# Minibinder changes against a Bacillales mobile element protein

The target is a mobile element protein from Bacillales.

Target sequence: MKDTIKYVGLDVSKEKIAVAIAEEGREEPRYYGLIPHTTEAIKKLLKKLGEPSALRVCYEAGPTGYPLYRLLLSLGVHCDVIAPSLIPKRPGERIKTDRRDSIRLAHLYRAGELTSIYVPTPEDEALRDLVRAREDAKEDELRLNIA

Starting binder: SLEFLYENLREVIDILESAFPKDKEIREALEELRKELERARRRGDEKEFEDVAYKLMDVLQEAFGKYGKDPEKRRELTRAMNYLMDVFDYFIFN

Here is the predicted structure of the unmutated complex.
Amino acid sequence: MKDTIKYVGLDVSKEKIAVAIAEEGREEPRYYGLIPHTTEAIKKLLKKLGEPSALRVCYEAGPTGYPLYRLLLSLGVHCDVIAPSLIPKRPGERIKTDRRDSIRLAHLYRAGELTSIYVPTPEDEALRDLVRAREDAKEDELRLNIA
Amino acid sequence: SLEFLYENLREVIDILESAFPKDKEIREALEELRKELERARRRGDEKEFEDVAYKLMDVLQEAFGKYGKDPEKRRELTRAMNYLMDVFDYFIFN
Repeated sequence: MKDTIKYVGLDVSKEKIAVAIAEEGREEPRYYGLIPHTTEAIKKLLKKLGEPSALRVCYEAGPTGYPLYRLLLSLGVHCDVIAPSLIPKRPGERIKTDRRDSIRLAHLYRAGELTSIYVPTPEDEALRDLVRAREDAKEDELRLNIA
Repeated sequence: SLEFLYENLREVIDILESAFPKDKEIREALEELRKELERARRRGDEKEFEDVAYKLMDVLQEAFGKYGKDPEKRRELTRAMNYLMDVFDYFIFN
């Protein structure tokens, strides 16, 4: 299928997601709107935007964590989680809106100017937890020997 | 569990202290946050752990802005971020 690629910037909060779209090409990104932060609203959005394989979604890492990333992957949609604060912030900027931030994300994402972070797999997390438990046991042993 | 929250937040602080020993602003913020984390542990108060997590998110955001173009620093910041995200996942699902 030869669908045009859509670069989707999401400004994600606990309750709401602001959505902007930069289609492949040079047209200005457009603001889609604000949707509830729910599985149902996200699925409805994706269905309206087109084929999952033609979507490229990004959002900045933050307190909402990785559940959105994992949901998008489970739906066959490519998603990049963006390192926080690598999106340019101007000193003294007073006006911040979910709309402007989502548009900026979509714009920079299409331009290839965002740095993504690696989201760990469950296997990665299990290995990390095992290594930490071994280190904690070593630290406990050292504390007992200090007496 | 409270031990899960403590261990993950401690790791975030430990990584950031090791990665940025010469950044006075980060070091001072982490010193204060370590005290807050120990208080949260003593009191057993999940809300206090969540408060520390949000403040660490602010520190990480600033550090990414300052150092995120350096691949080695970005790797350490990402490692710290992943521990912090596990804490936020806890509060989402609990």

All structures and binding outcomes here are predictions from modeled interfaces, not measurements.

## E11P and F64R

In the starting binder, our first reference, E11 in helix 1 has no stable target contact, while F64 in helix 3 rests against target A83 and P84. The bottom line on E11P with F64R is much poorer predicted binding. No reliable pose emerges. Proline may disrupt the helix, or arginine may suit the nonpolar patch badly.

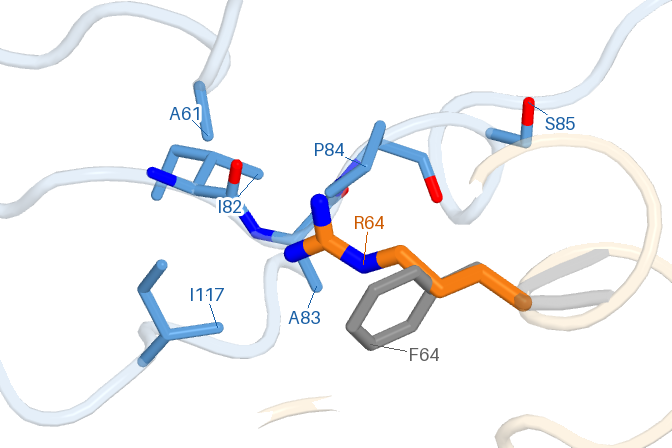
F64R overlaid on the reference pose near target A83 and P84, with the old side chain gray, the new one orange and target residues blue. These views use one predicted model apiece and draw its polar contacts as dashes; a bond that most other predictions lack is treated as absent in the text.

## Y54V and Y83D

Binder Y54 (helix 3) lies against target P63, and binder Y83 (helix 4) against target R128. Placed in the reference, Y54V and Y83D leave predicted binding about where it was. V54 loses its contact, but D83 forms salt bridges with target R128 and R132, and binder E11 also pairs with R132. These gains may offset the lost packing. The reference stays.

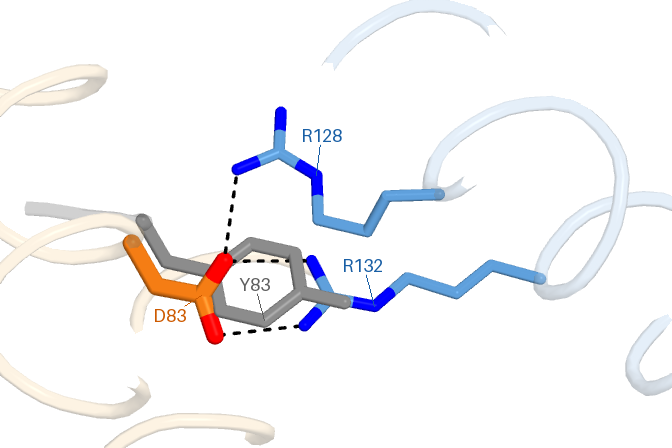
Y83D with target R128 and R132.

## F64Y and M81Q

Binder F64 and M81 (helix 4) both touch target P84. If F64Y and M81Q go ahead, the reference is expected to remain by far the better binder. The candidate has no dependable pose. Both changes add polar groups around a nonpolar proline, and either could be responsible.

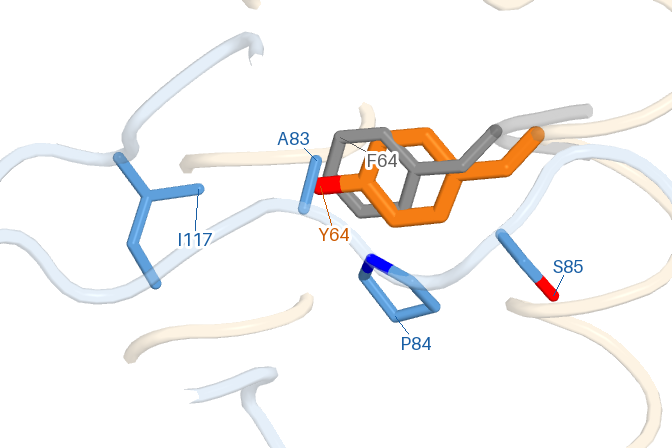
F64Y with target A83 and P84.

## Q61W and M85Q

Binder Q61 (helix 3) packs against target P84 and makes a backbone hydrogen bond with S85. Binder M85 (helix 4) covers target G62, G65 and Y66. Q61W with M85Q likely makes a much looser binder. Its placement is uncertain, perhaps because tryptophan crowds the loop or glutamine replaces methionine's greasy surface poorly.

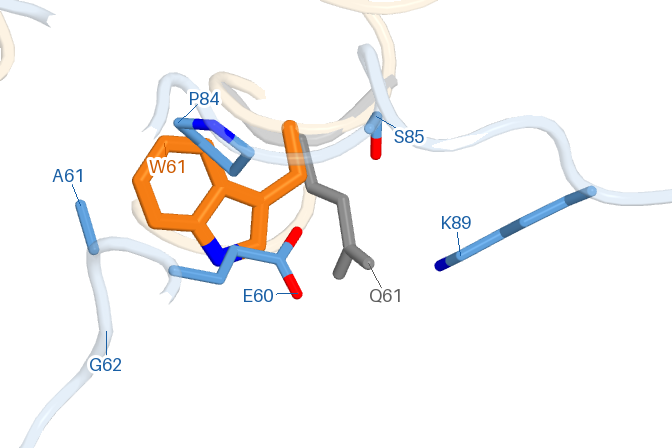
Q61W overlaid on the reference pose near target P84 and S85.

## M81L and D86R

Binder M81 touches target P84, while D86 in helix 4 pairs with target R128 but sits near the like-charged E125. The thing to know about M81L with D86R is that it strengthens the predicted interaction. L81 grazes target A61, Y66, P84 and I117. R86 forms salt bridges with target E125 and D129, though R128 and R132 are close. Pairing with two acids plausibly helps, but neither change is tested alone. Both enter the reference.

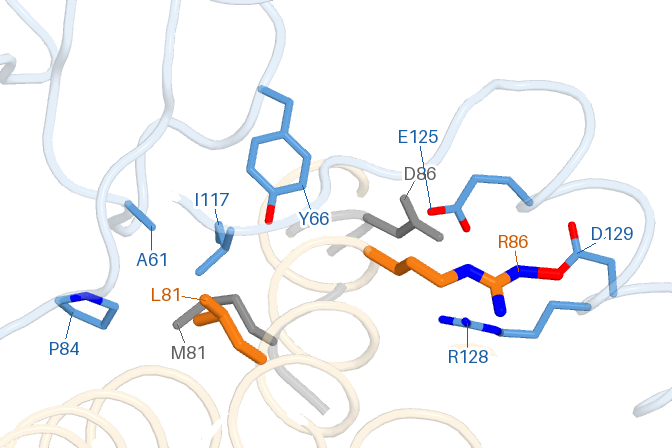
D86R and M81L with target E125, D129, Y66 and P84.

## R74K and L81Y

In helix 4, binder R74 leans on target T115, and L81 lightly touches the patch around target Y66 and P84. For R74K with L81Y, the verdict is far poorer predicted binding. No reliable pose is found. Tyrosine may be too bulky here, or lysine may not reproduce arginine's packing.

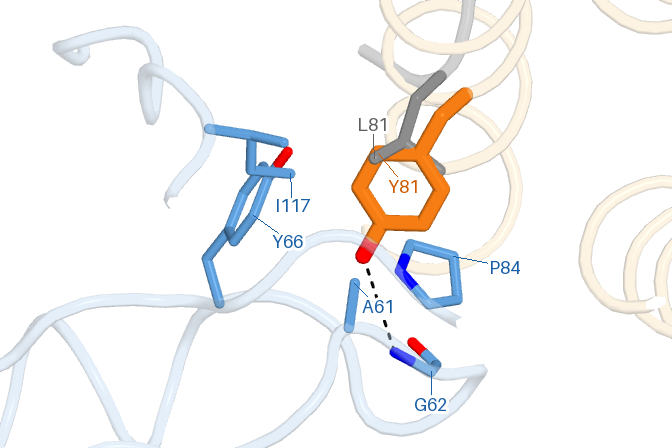
L81Y with target Y66, P84 and I117.

## Y54K

Binder Y54 sets its ring against target P63. Y54K shifts predicted binding unfavorably. K54 holds no steady contact, so lost ring packing is a likely cost. Valine also lost this contact, but came with Y83D, which may have compensated.

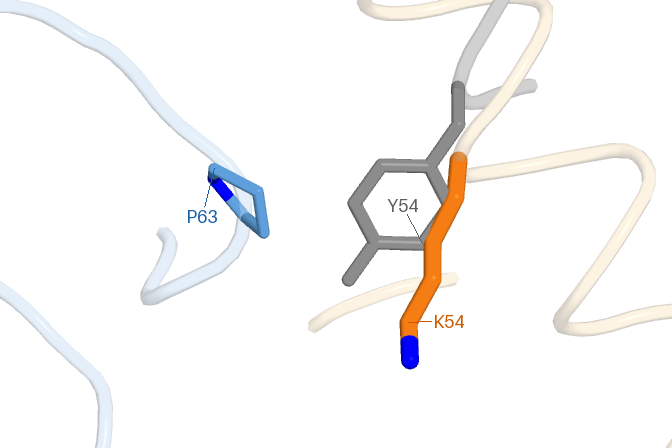
Y54K with target P63.

## E3R and I92M

Binder E3 (helix 1) has no stable contact, and I92 (helix 4) sits against target T64. With E3R and I92M, the candidate is predicted to outperform the reference. R3 brushes target D136, and M92 reaches target K14 as well as T64, suggesting a benefit from its longer reach. Binder D89 gains packing on target P67 but nears E125, whose salt bridge with binder R86 is lost. Both changes carry forward.

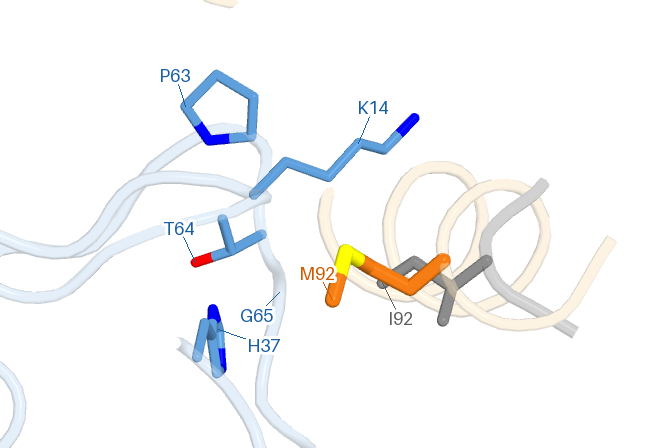
I92M with target K14 and T64.

## G65P

The binder's G65, in helix 3, only grazes target S85. G65P likely gives a looser binder. Proline packs against S85, but binder R74 and N82 lose their packing on target T115 and Y66. A distorted helix may be shifting the wider interface.

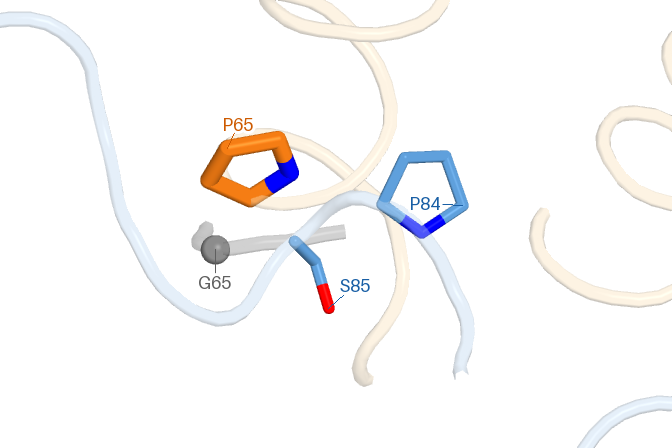
G65P with target P84 and S85.

## F93L

Binder F93, at the end of helix 4, rests on target P67. The main point about F93L is that it strengthens the modeled interaction. Leucine keeps that contact, while binder E7 stops packing against target R132. The contacts do not explain the gain, though the smaller side chain may fit better. L93 joins the reference.

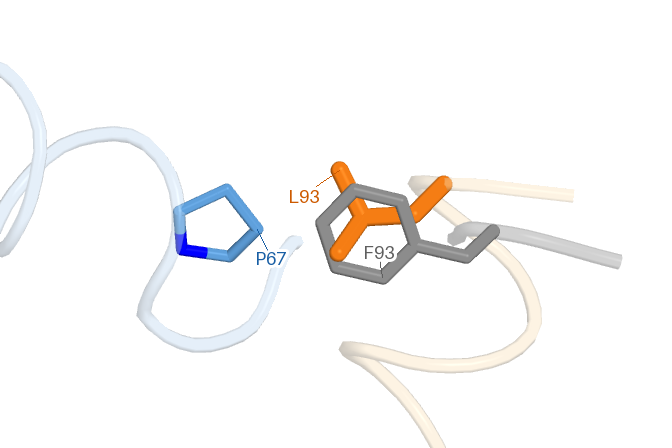
F93L with target P67.

## Y54S and D89V

Binder Y54 covers target P63. Binder D89 (helix 4) hydrogen-bonds to the backbone of target Y66 and touches P67, close to the acidic E125. The upshot of Y54S with D89V is much poorer predicted binding. The pose becomes uncertain. Serine lacks the ring and valine cannot make the hydrogen bond, so both losses may contribute.

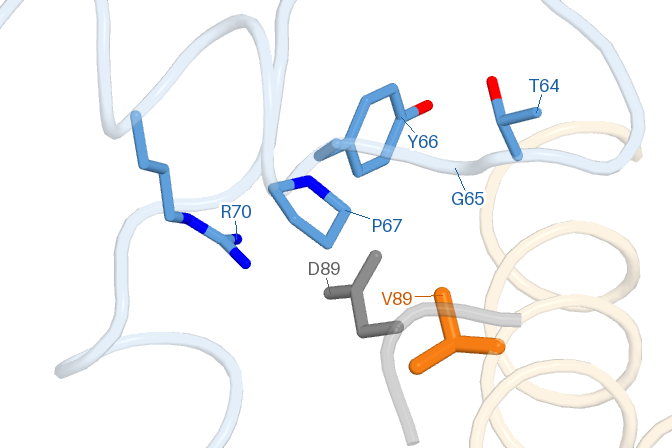
D89V with target Y66, P67 and R70.

## M57K

Binder M57, in helix 3, spans target G62 and P84. In the reference, M57K moves predicted binding in the unfavorable direction. K57 touches target P63 instead, while binder M85 and F88 pick up target A61 and G62. An uncharged chain probably suits the space between these loops better.

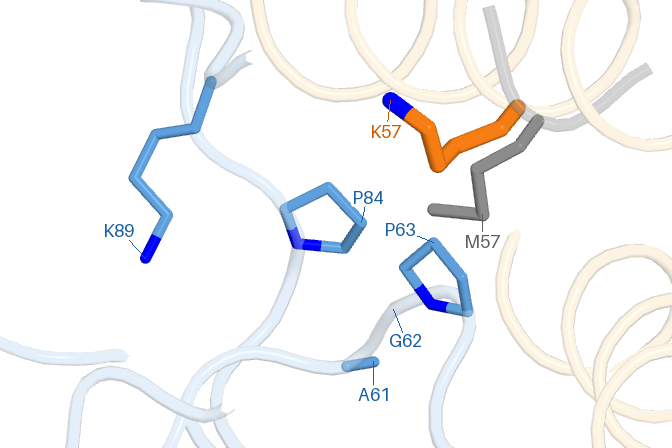
M57K with target G62, P63 and P84.

## Y54K and G65E

Binder Y54 contacts target P63, and binder G65 lies just within reach of target S85. If Y54K and G65E are adopted, the reference is expected to be the better binder. K54 again has no steady contact, and E65 only skims S85. Binder E7 and N8 gain contacts with target R132, while binder R86 nears its like charge. Y54K was unfavorable alone, so G65E's effect is unclear.

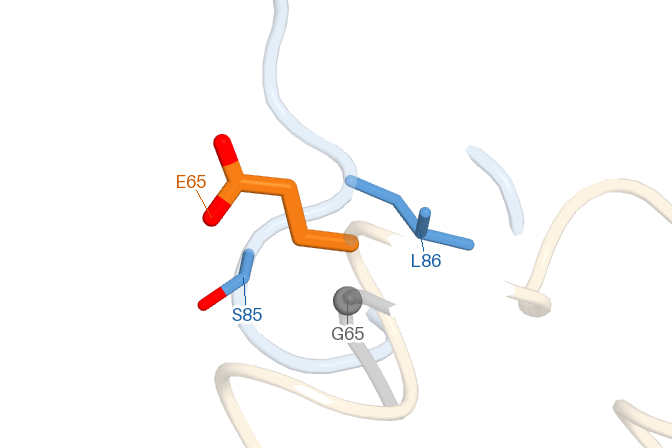
G65E with target S85 and L86.

## M85E and L93F

Binder M85 lies over target G62, G65 and Y66, and binder L93 on target P67. M85E with L93F probably yields a looser binder. E85 hydrogen-bonds to both glycine backbones and F93 still touches P67, but binder M57 loses target P84. Burying a charge may be costly, although undoing F93L could itself explain the decline.

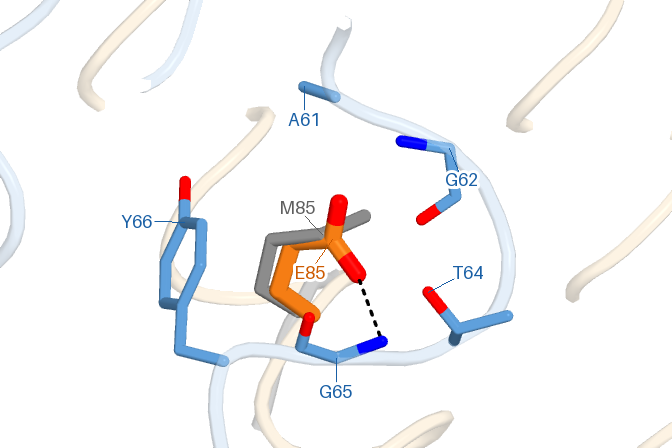
M85E with target G62, G65 and Y66.

## L93N

Binder L93 provides nonpolar contact with target P67. What matters about L93N is that it greatly weakens the predicted interaction. Asparagine makes no lasting contact. Leucine and phenylalanine both do, suggesting that this proline needs a hydrophobic partner.

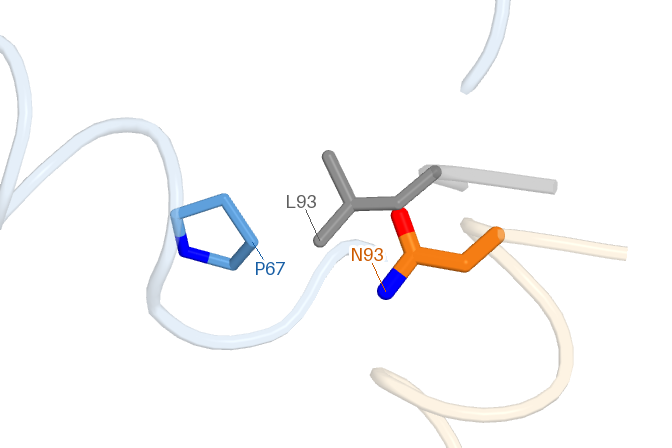
L93N with target P67.

## F88Y

Binder F88, in helix 4, packs against target P63. The result for F88Y is far poorer predicted binding. Y88 touches target G62 and P63, while binder M85 shifts from G62 to A61 and binder Q61 gains packing on target S85. These small shifts hardly explain so large a drop, but the hydroxyl may be buried without a partner.

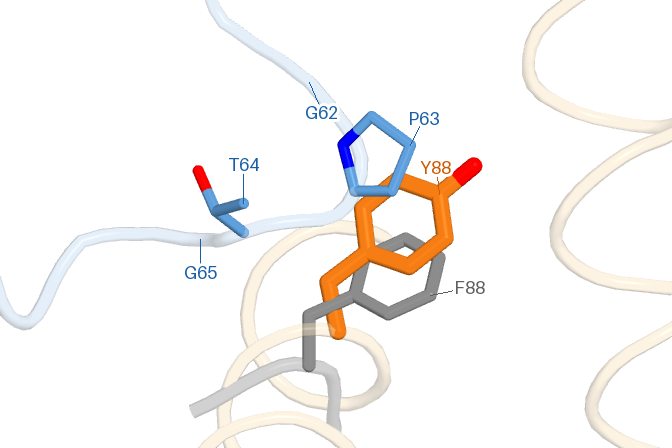
F88Y with target G62 and P63.

## G68A and L81D

Binder G68, in a loop, grazes target L86, and binder L81 lightly meets target A61, Y66, P84 and I117. Together, G68A and L81D shift predicted binding sharply for the worse. No trustworthy pose results. Aspartate puts charge into a nonpolar patch, and alanine may also strain the loop.

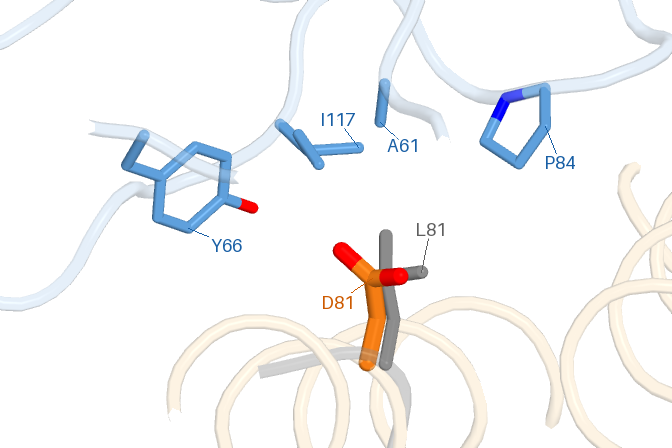
L81D overlaid on the reference pose near target Y66, P84 and I117.

## R3Q

Binder R3 makes only glancing contact with target D136. With R3Q, the reference is roughly matched in predicted binding. Q3 has no stable contact, and binder M92 loses target K14. Arginine seems dispensable, which points to I92M as the likelier source of their earlier shared gain. The reference keeps R3.

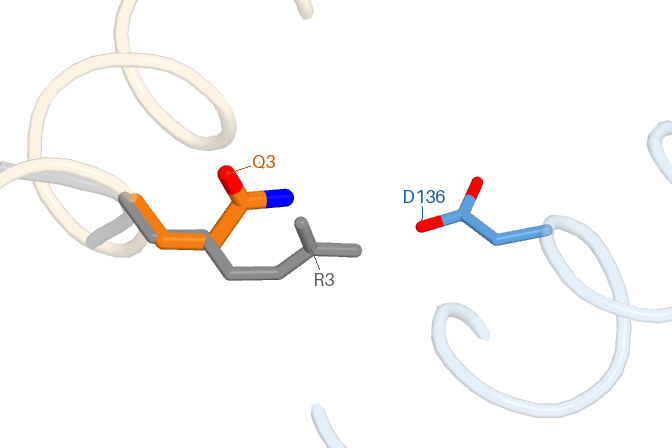
R3Q with target D136.

## The best design

The best design carries E3R, M81L, D86R, I92M and F93L. It is predicted to bind far better than the start, with a confidently modeled interface.

Final binder: SLRFLYENLREVIDILESAFPKDKEIREALEELRKELERARRRGDEKEFEDVAYKLMDVLQEAFGKYGKDPEKRRELTRALNYLMRVFDYFMLN

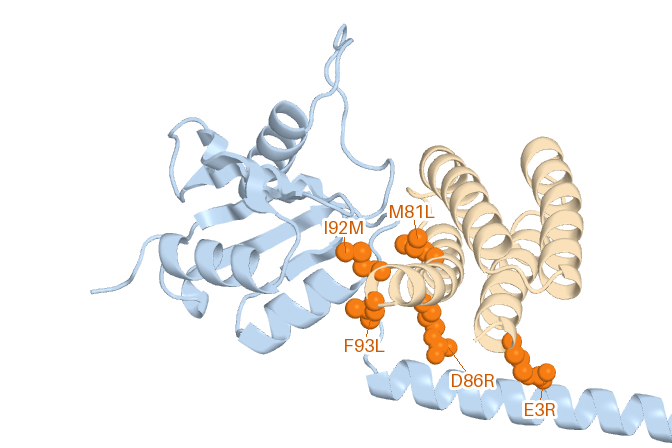
The final complex, with the target pale blue, the binder pale orange and side chains that differ from the start as orange spheres.

## What this target wants

The predictions favor nonpolar packing from binder helices 3 and 4 across the target's G62–P67 stretch and P84. Binder Y54 and F88 set rings against target P63, M57 and F64 meet P84, and M85 covers G62, G65 and Y66. Binder M92 reaches target K14, H37, T64 and P67, while position 93 does best with leucine among the residues tried. Leucine also suits binder position 81, where glutamine, tyrosine and aspartate each appear in poor candidates, always alongside another change.

Polar contacts surround this core. Binder Q61 hydrogen-bonds with target S85, N82 with Y66 and the Y118 backbone, and D89 with the Y66 backbone. Binder R86 pairs with target D129. None of these is tested in isolation.

The predictions argue against lysine at binder positions 54 and 57, proline at 65, and especially tyrosine at 88 or asparagine at 93.